A phenylalanine at the end of a helix, flanked by an arginine and a tyrosine, marks this site on a C-5 cytosine-specific DNA methylase family protein from the Bacillus cereus group. The binder is a helical miniprotein of 86 residues. All structures and effects described here are computed predictions that no experiment has checked.

Target sequence: MYGINSLSKQQIESLREYMIIFENVEGLKNLKNKESLQEILYRFEKFLYQNEFILNFDYISWGKTEKVDRYIKNENVVKEANLITIKKLLTYHLRMNRFYEGYLCDVIYIGHMSCIIRRLMKIAKDTLNNN

Starting binder: MEELLDRLAKIFARLLREYEIAETAPPEEKIMFNEEEILEDFKAQLRSFVEEAGSESIEEFRKAIRAMDLPESIRESLLEVLEEEA

This is the structural model for those sequences.
């Protein structure tokens, strides 16, 4: 609900760029320099915070109740998620990366992050078309 | 109980590293490395562990929090959480 109606064309293009980067899992794994991958992740995280995709809520309790694992295992659940749920998923994954080294990379490598971004872009496009 | 407290200590050690990064982060990084946000992570994790263990274990958590090598402001906040859960 919040923020999606105000996504700029630049924000949507940035999301598309990240989706393309994260869909190329072999390209990410073949980076000769770990620093390059960490720089990509740093910029993505900064982008998410700067554009209000990261929420302040009890993500740990939410993750248990909503069973975040089912989103990870089933892309169809992600494809049906509303905007608030997508923001909660993004928040959950970024915060879990604080506890478990390599967590965000794993979420990217299995295709889950690109699925989230694709859903966010579809919500944004649908909102623009209805306006 | 020992296993649960060991898991909590490992998570807190990682959160403390994040907190230390946040303390020295330049202004442009404070949106991502936010001390208040990390403190809420400490609290949320403690609440989750207390819920898993049951309220009869609160004194064990209090003892563990007092023994951990934590900044005093974080320790005080965590002990306050335990007061609320009691």

That phenylalanine is the target's F99. Every mutation is made in the binder, on the running best, which is initially the starting sequence.

The first design is D41P/S48F, in helix 3. D41 hydrogen-bonds to target Y59 and forms a salt bridge with R98, while S48 hydrogen-bonds to target K64. After these mutations, the binder is predicted to bind more loosely. No reliable pose emerges, perhaps because both polar anchors are gone and proline disrupts the helix.

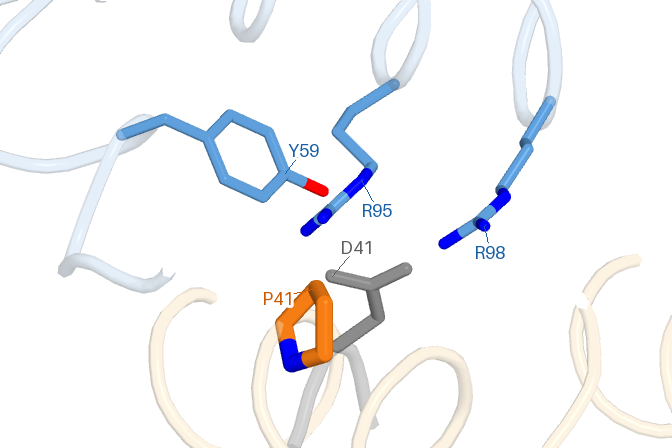
D41P overlaid on the earlier pose near target Y59, R95 and R98, with the old side chain gray, the new one orange and target residues blue. Throughout, dashed lines are the polar contacts of just the one model drawn; the text goes by what most predictions agree on, which may be fewer bonds.

In E18Y/E28P/E29I, E18 of helix 1 grazes target R98. In helix 2, E28 has no lasting partner and E29 hydrogen-bonds to target Y42. The predicted effect on affinity is detrimental, and the binder's placement becomes uncertain. Isoleucine cannot supply that hydrogen bond, though either accompanying mutation could also be responsible.

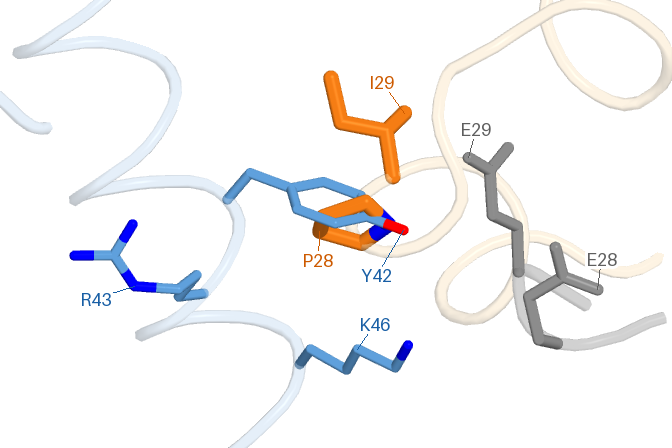
E29I and E28P overlaid on the earlier pose, with target Y42, R43 and K46.

R14L/E37L/Q45G replaces R14, which lies against target F99 and Y100 and hydrogen-bonds to the F99 backbone. In helix 3, E37 bonds to target Y49 and pairs with R95 and R98, while Q45 rests on target I60 and F99. Binding-wise, the variant is predicted to be impaired. It finds no convincing pose, plausibly because leucines cannot make the polar bonds and glycine offers no side chain for packing.

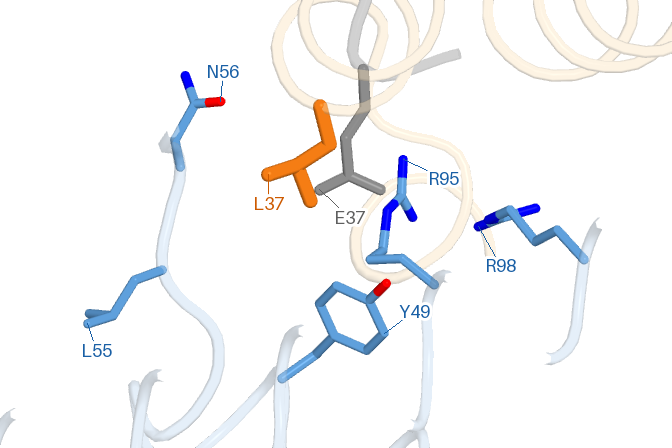
E37L with target Y49, L55, N56, R95 and R98.

E18D shortens the acid that grazes target R98. The binder is expected to bind as before, and the running best stands. Aspartate also only brushes R98, suggesting that neither acid contributes much here.

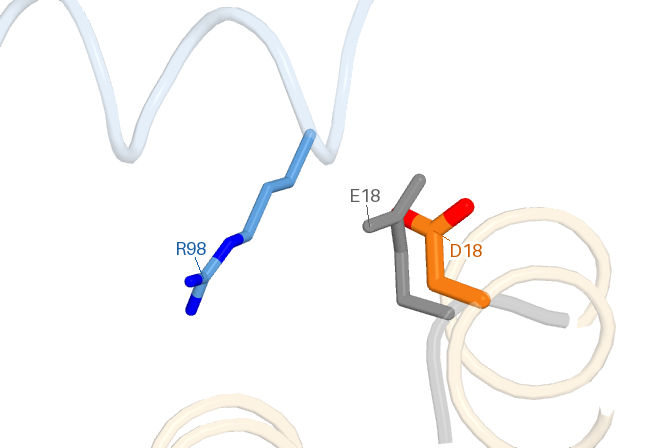
E18D beside target R98.

F33E/E37Q changes a loop residue in light contact with target Y42, along with the acid paired with target R95 and R98. The expected effect on affinity is unfavorable, with no dependable pose. Glutamine keeps glutamate's shape but lacks its charge, which may matter beside arginines, although F33E confounds the comparison.

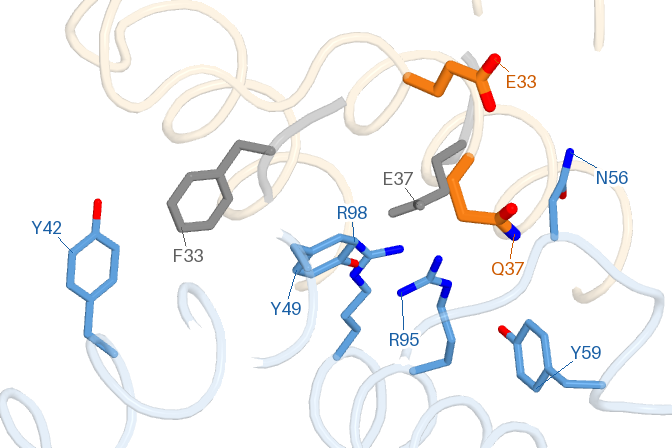
E37Q and F33E with target Y42, Y49, N56, Y59, R95 and R98.

F33L/E37G/S48E alters the same positions, plus the serine bonded to target K64. In the model, binding is severely impaired and the pose is unresolved. Glycine removes the salt bridges of E37 and may loosen helix 3, but the individual effects cannot be separated.

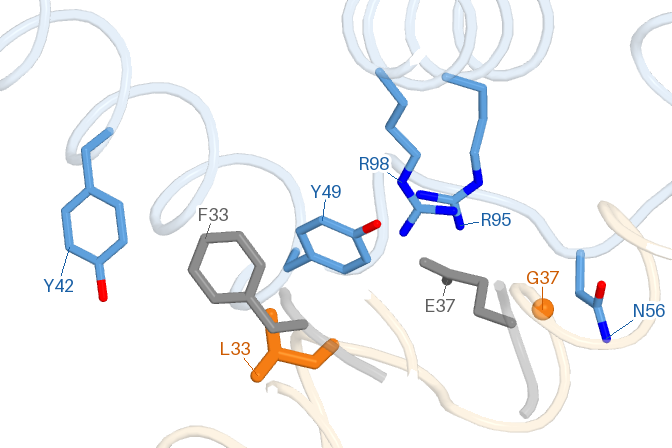
E37G and F33L with target Y42, Y49, N56, R95 and R98.

F33Y adds a hydroxyl to the ring that skims target Y42. Afterward, the binder is predicted to bind about as well, so F33 stays. Tyrosine makes the same faint contact, and its hydroxyl apparently finds no partner. Binder R14 newly leans on target R98, without evident benefit.

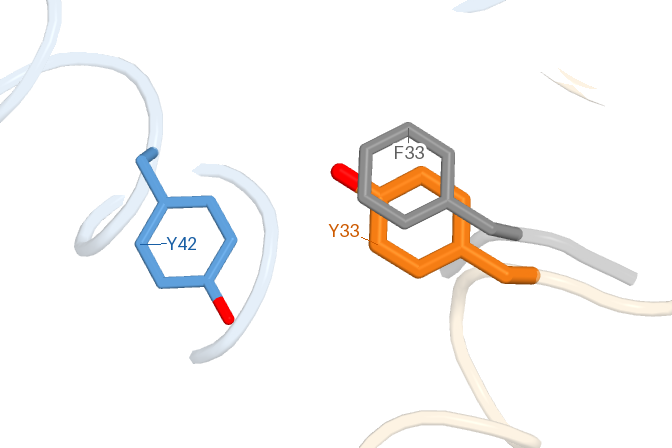
F33Y beside target Y42.

L15K/Q45N/S48A changes L15, which sits against target F99, Q45, which meets I60 and F99, and S48, the partner of target K64. The predicted effect on affinity is strongly detrimental, and no trustworthy pose remains. A charge beside the F99 ring, a shorter reach at 45 and a lost hydroxyl could each contribute.

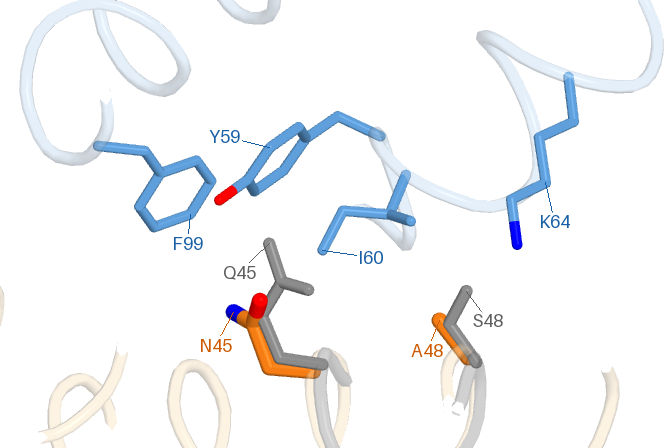
Q45N and S48A overlaid on the earlier pose, with target Y59, I60, K64 and F99.

L15W/E18F/Q45M again changes L15 and Q45, both in contact with target F99, along with E18 at the edge of R98. Binding-wise, the variant is predicted to be improved, and it becomes the running best. F18 lies against target R98 and M45 against I60, M96 and F99, while W15 only brushes R98 and F99. Binder R17 gains a salt bridge to target E101, and R14 trades its F99 backbone bond for packing on R98. Better nonpolar coverage may explain the gain, since an arginine can pack against a ring and methionine suits a greasy patch.

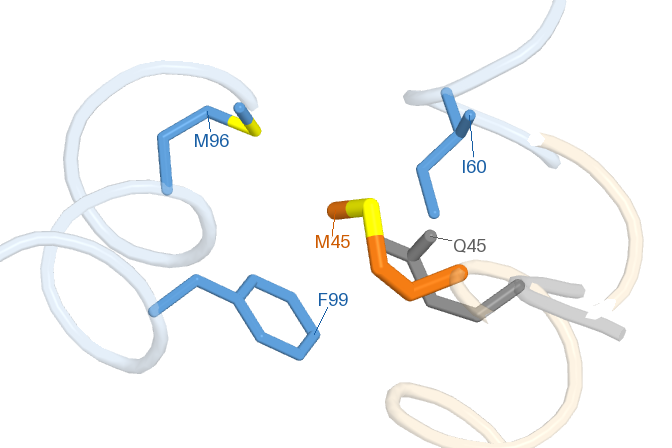
Q45M with target I60, M96 and F99.

R17V/M32L/E37K replaces the partners of target E101 (R17) and of target R95 and R98 (E37). It also changes M32 of helix 2, which spans target Y42, E45, K46 and Y49 and bonds to R98 through its backbone. After these mutations, the binder is expected to bind far more loosely, with no settled pose. Lysine facing arginines is a natural suspect, compounded by the loss of R17.

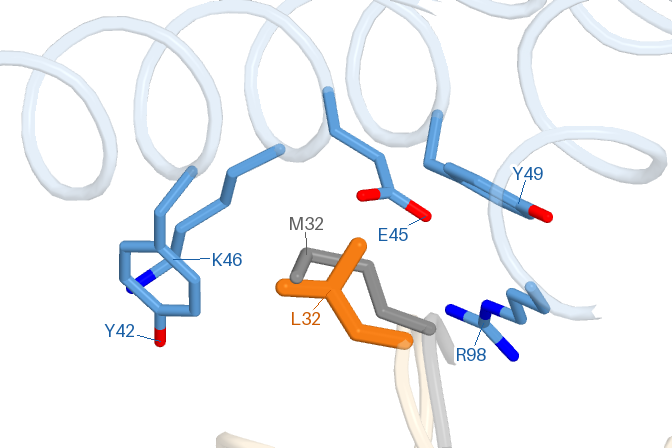
M32L with target Y42, E45, K46, Y49 and R98.

I11L swaps isomers in helix 1, where I11 contacts target F99 and Y100. The predicted effect on affinity is detrimental. Leucine keeps those contacts and binder R14 gains a bond to the target's R98 backbone, but the bridge from R17 to target E101 disappears. The different branching may shift the helix slightly, though the contacts do not settle the cause.

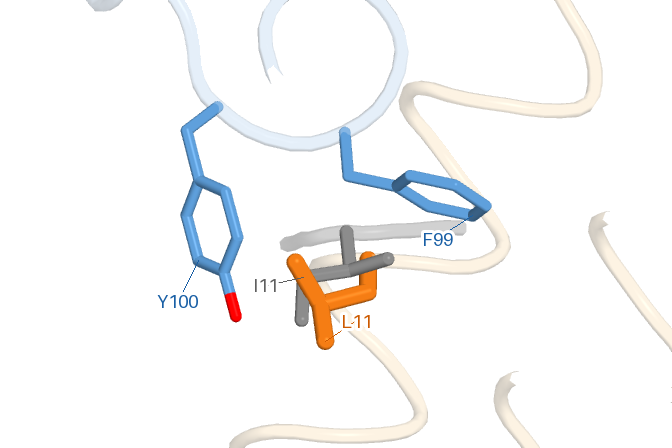
I11L with target F99 and Y100.

In I31L/M45P, I31 rests on target Y49, and M45 on target I60, M96 and F99. Modelled binding is greatly impaired, and the binder has no clear placement. Proline is the likelier cause, as it both removes the long side chain and interrupts helix 3.

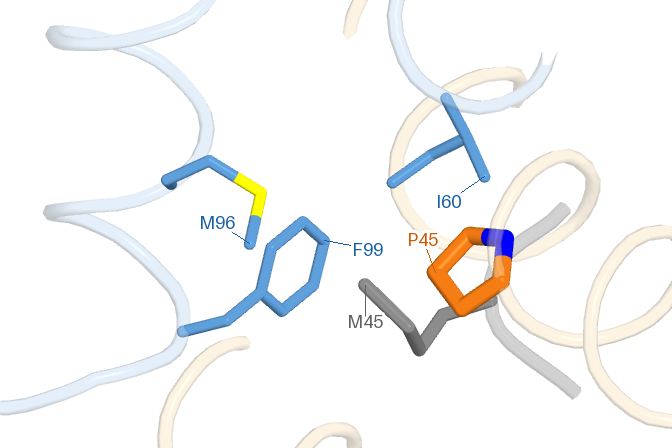
M45P with target I60, M96 and F99.

E29D shortens the acid that hydrogen-bonds to target Y42. After E29D, the binder is predicted to bind tighter, giving a new running best. Aspartate keeps the bond, packs against Y42 and adds a salt bridge to target K46. The shorter chain appears to position its charge for both partners, and here the gain belongs to a single mutation.

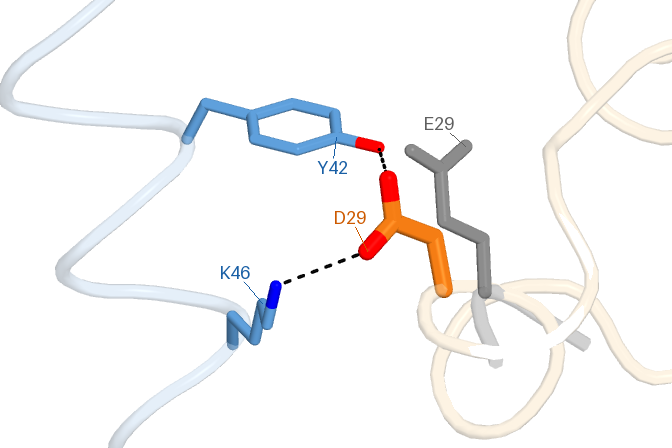
E29D with target Y42 and K46.

I11W/M32Y/E37W puts large rings in place of I11, against target F99 and Y100, M32, against the target's Y42 helix, and E37, against target R95 and R98. The expected effect on affinity is highly detrimental. No credible pose forms, probably reflecting crowding as well as the lost charge.

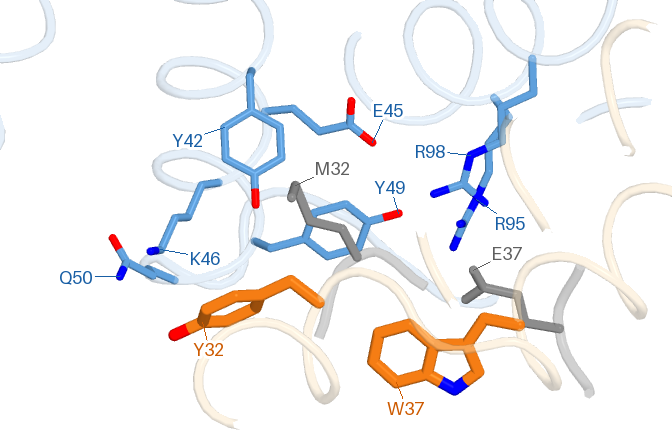
M32Y and E37W with target Y42, E45, K46, Y49, Q50, R95 and R98.

R14L/D29F/M32Y replaces R14, which now runs along the target from the N97 backbone to a salt bridge with E101. D29 holds target Y42 and K46, and M32 packs on the same helix. Binding-wise, the variant is predicted to be much worse, and its pose is indeterminate. Losing salt bridges at separate patches while adding bulk could account for this.

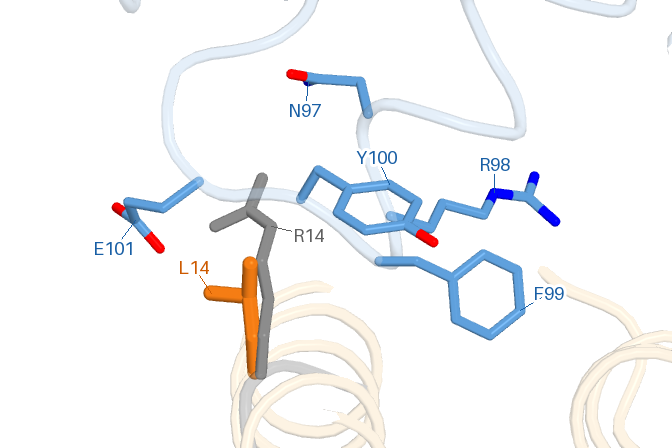
R14L overlaid on the earlier pose, with target N97, R98, F99, Y100 and E101.

W15L/M32V restores leucine where W15 meets target F99 and trims M32, which covers target Y42, E45, K46 and Y49. The binder is expected to bind tighter, and both mutations enter the running best. L15 contacts target R98 and F99. V32 keeps the backbone bond to R98 but releases Y49, which binder E37 now touches and hydrogen-bonds. Some packing is lost, between binder D41 and target Y59 and between binder M45 and target I60 and M96. Smaller side chains may seat the binder better, and the tryptophan seems to have been dispensable.

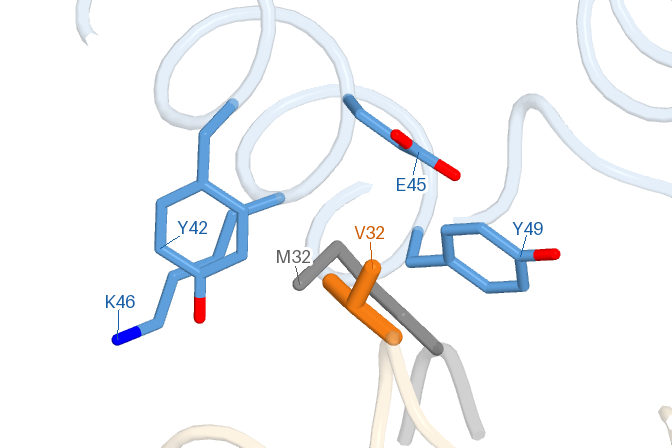
M32V with target Y42, E45, K46 and Y49.

V32A/A44I/S48E changes V32, against target Y42, E45 and K46, and two residues of helix 3: A44, which grazes target I60, and S48, bonded to target K64. The predicted effect on affinity is beneficial, and all three are kept. A32 nestles against target K46 and Y49, I44 covers Y59 and I60, and E48 contacts I60 and forms a salt bridge with K64. Binder R14 exchanges a bond to the target's R98 backbone for one to N97, while binder D29 and F33 gain packing on target K46 and E45, respectively. Added packing and charge pairing plausibly help. S48E also appeared alongside E37G, a reminder that a group's outcome need not apply to each member.

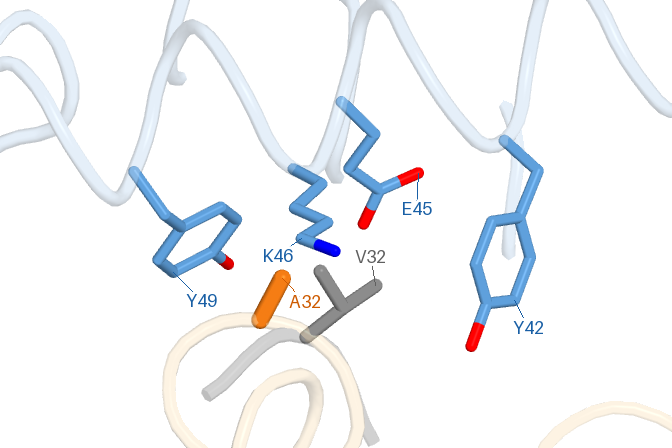
V32A with target Y42, E45, K46 and Y49.

This design, E18F/E29D/M32A/A44I/Q45M/S48E relative to the start, is the best overall. It has a confidently modelled interface and is predicted to bind far better than the starting binder.

Final binder: MEELLDRLAKIFARLLRFYEIAETAPPEDKIAFNEEEILEDFKIMLREFVEEAGSESIEEFRKAIRAMDLPESIRESLLEVLEEEA

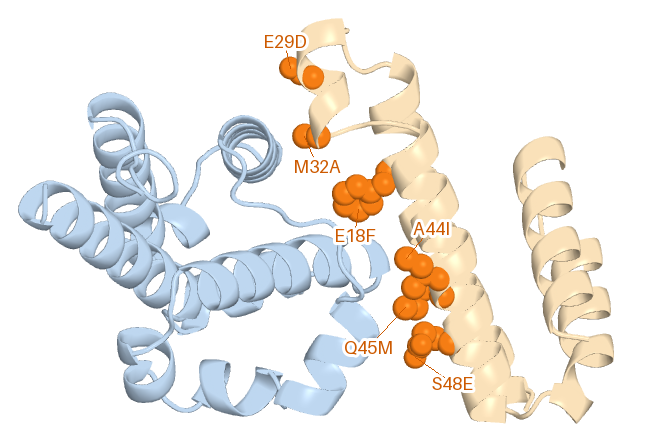
The final complex, with the target pale blue, the binder pale orange and side chains that differ from the start as orange spheres.

For this target, the predictions favor nonpolar side chains around its F99 and R98: isoleucine rather than leucine at binder position 11, leucine at 15, phenylalanine at 18 and methionine at 45. Isoleucines at 31 and 44 cover target Y49 and I60, and a small residue at 32 suits the helix bearing K46. Position 33 accepts phenylalanine or tyrosine.

Around this packing, the predictions favor complementary charges: binder E37 and D41 for target R95 and R98, D29 for K46, E48 for K64, and R14 and R17 for E101. They disfavor helical prolines, large rings at 32 and removal of these charges, especially at 37, where every design with a replacement fares worse. Those warnings come from combined mutations, so they are less certain than the preferences for D29 and I11, each tested alone.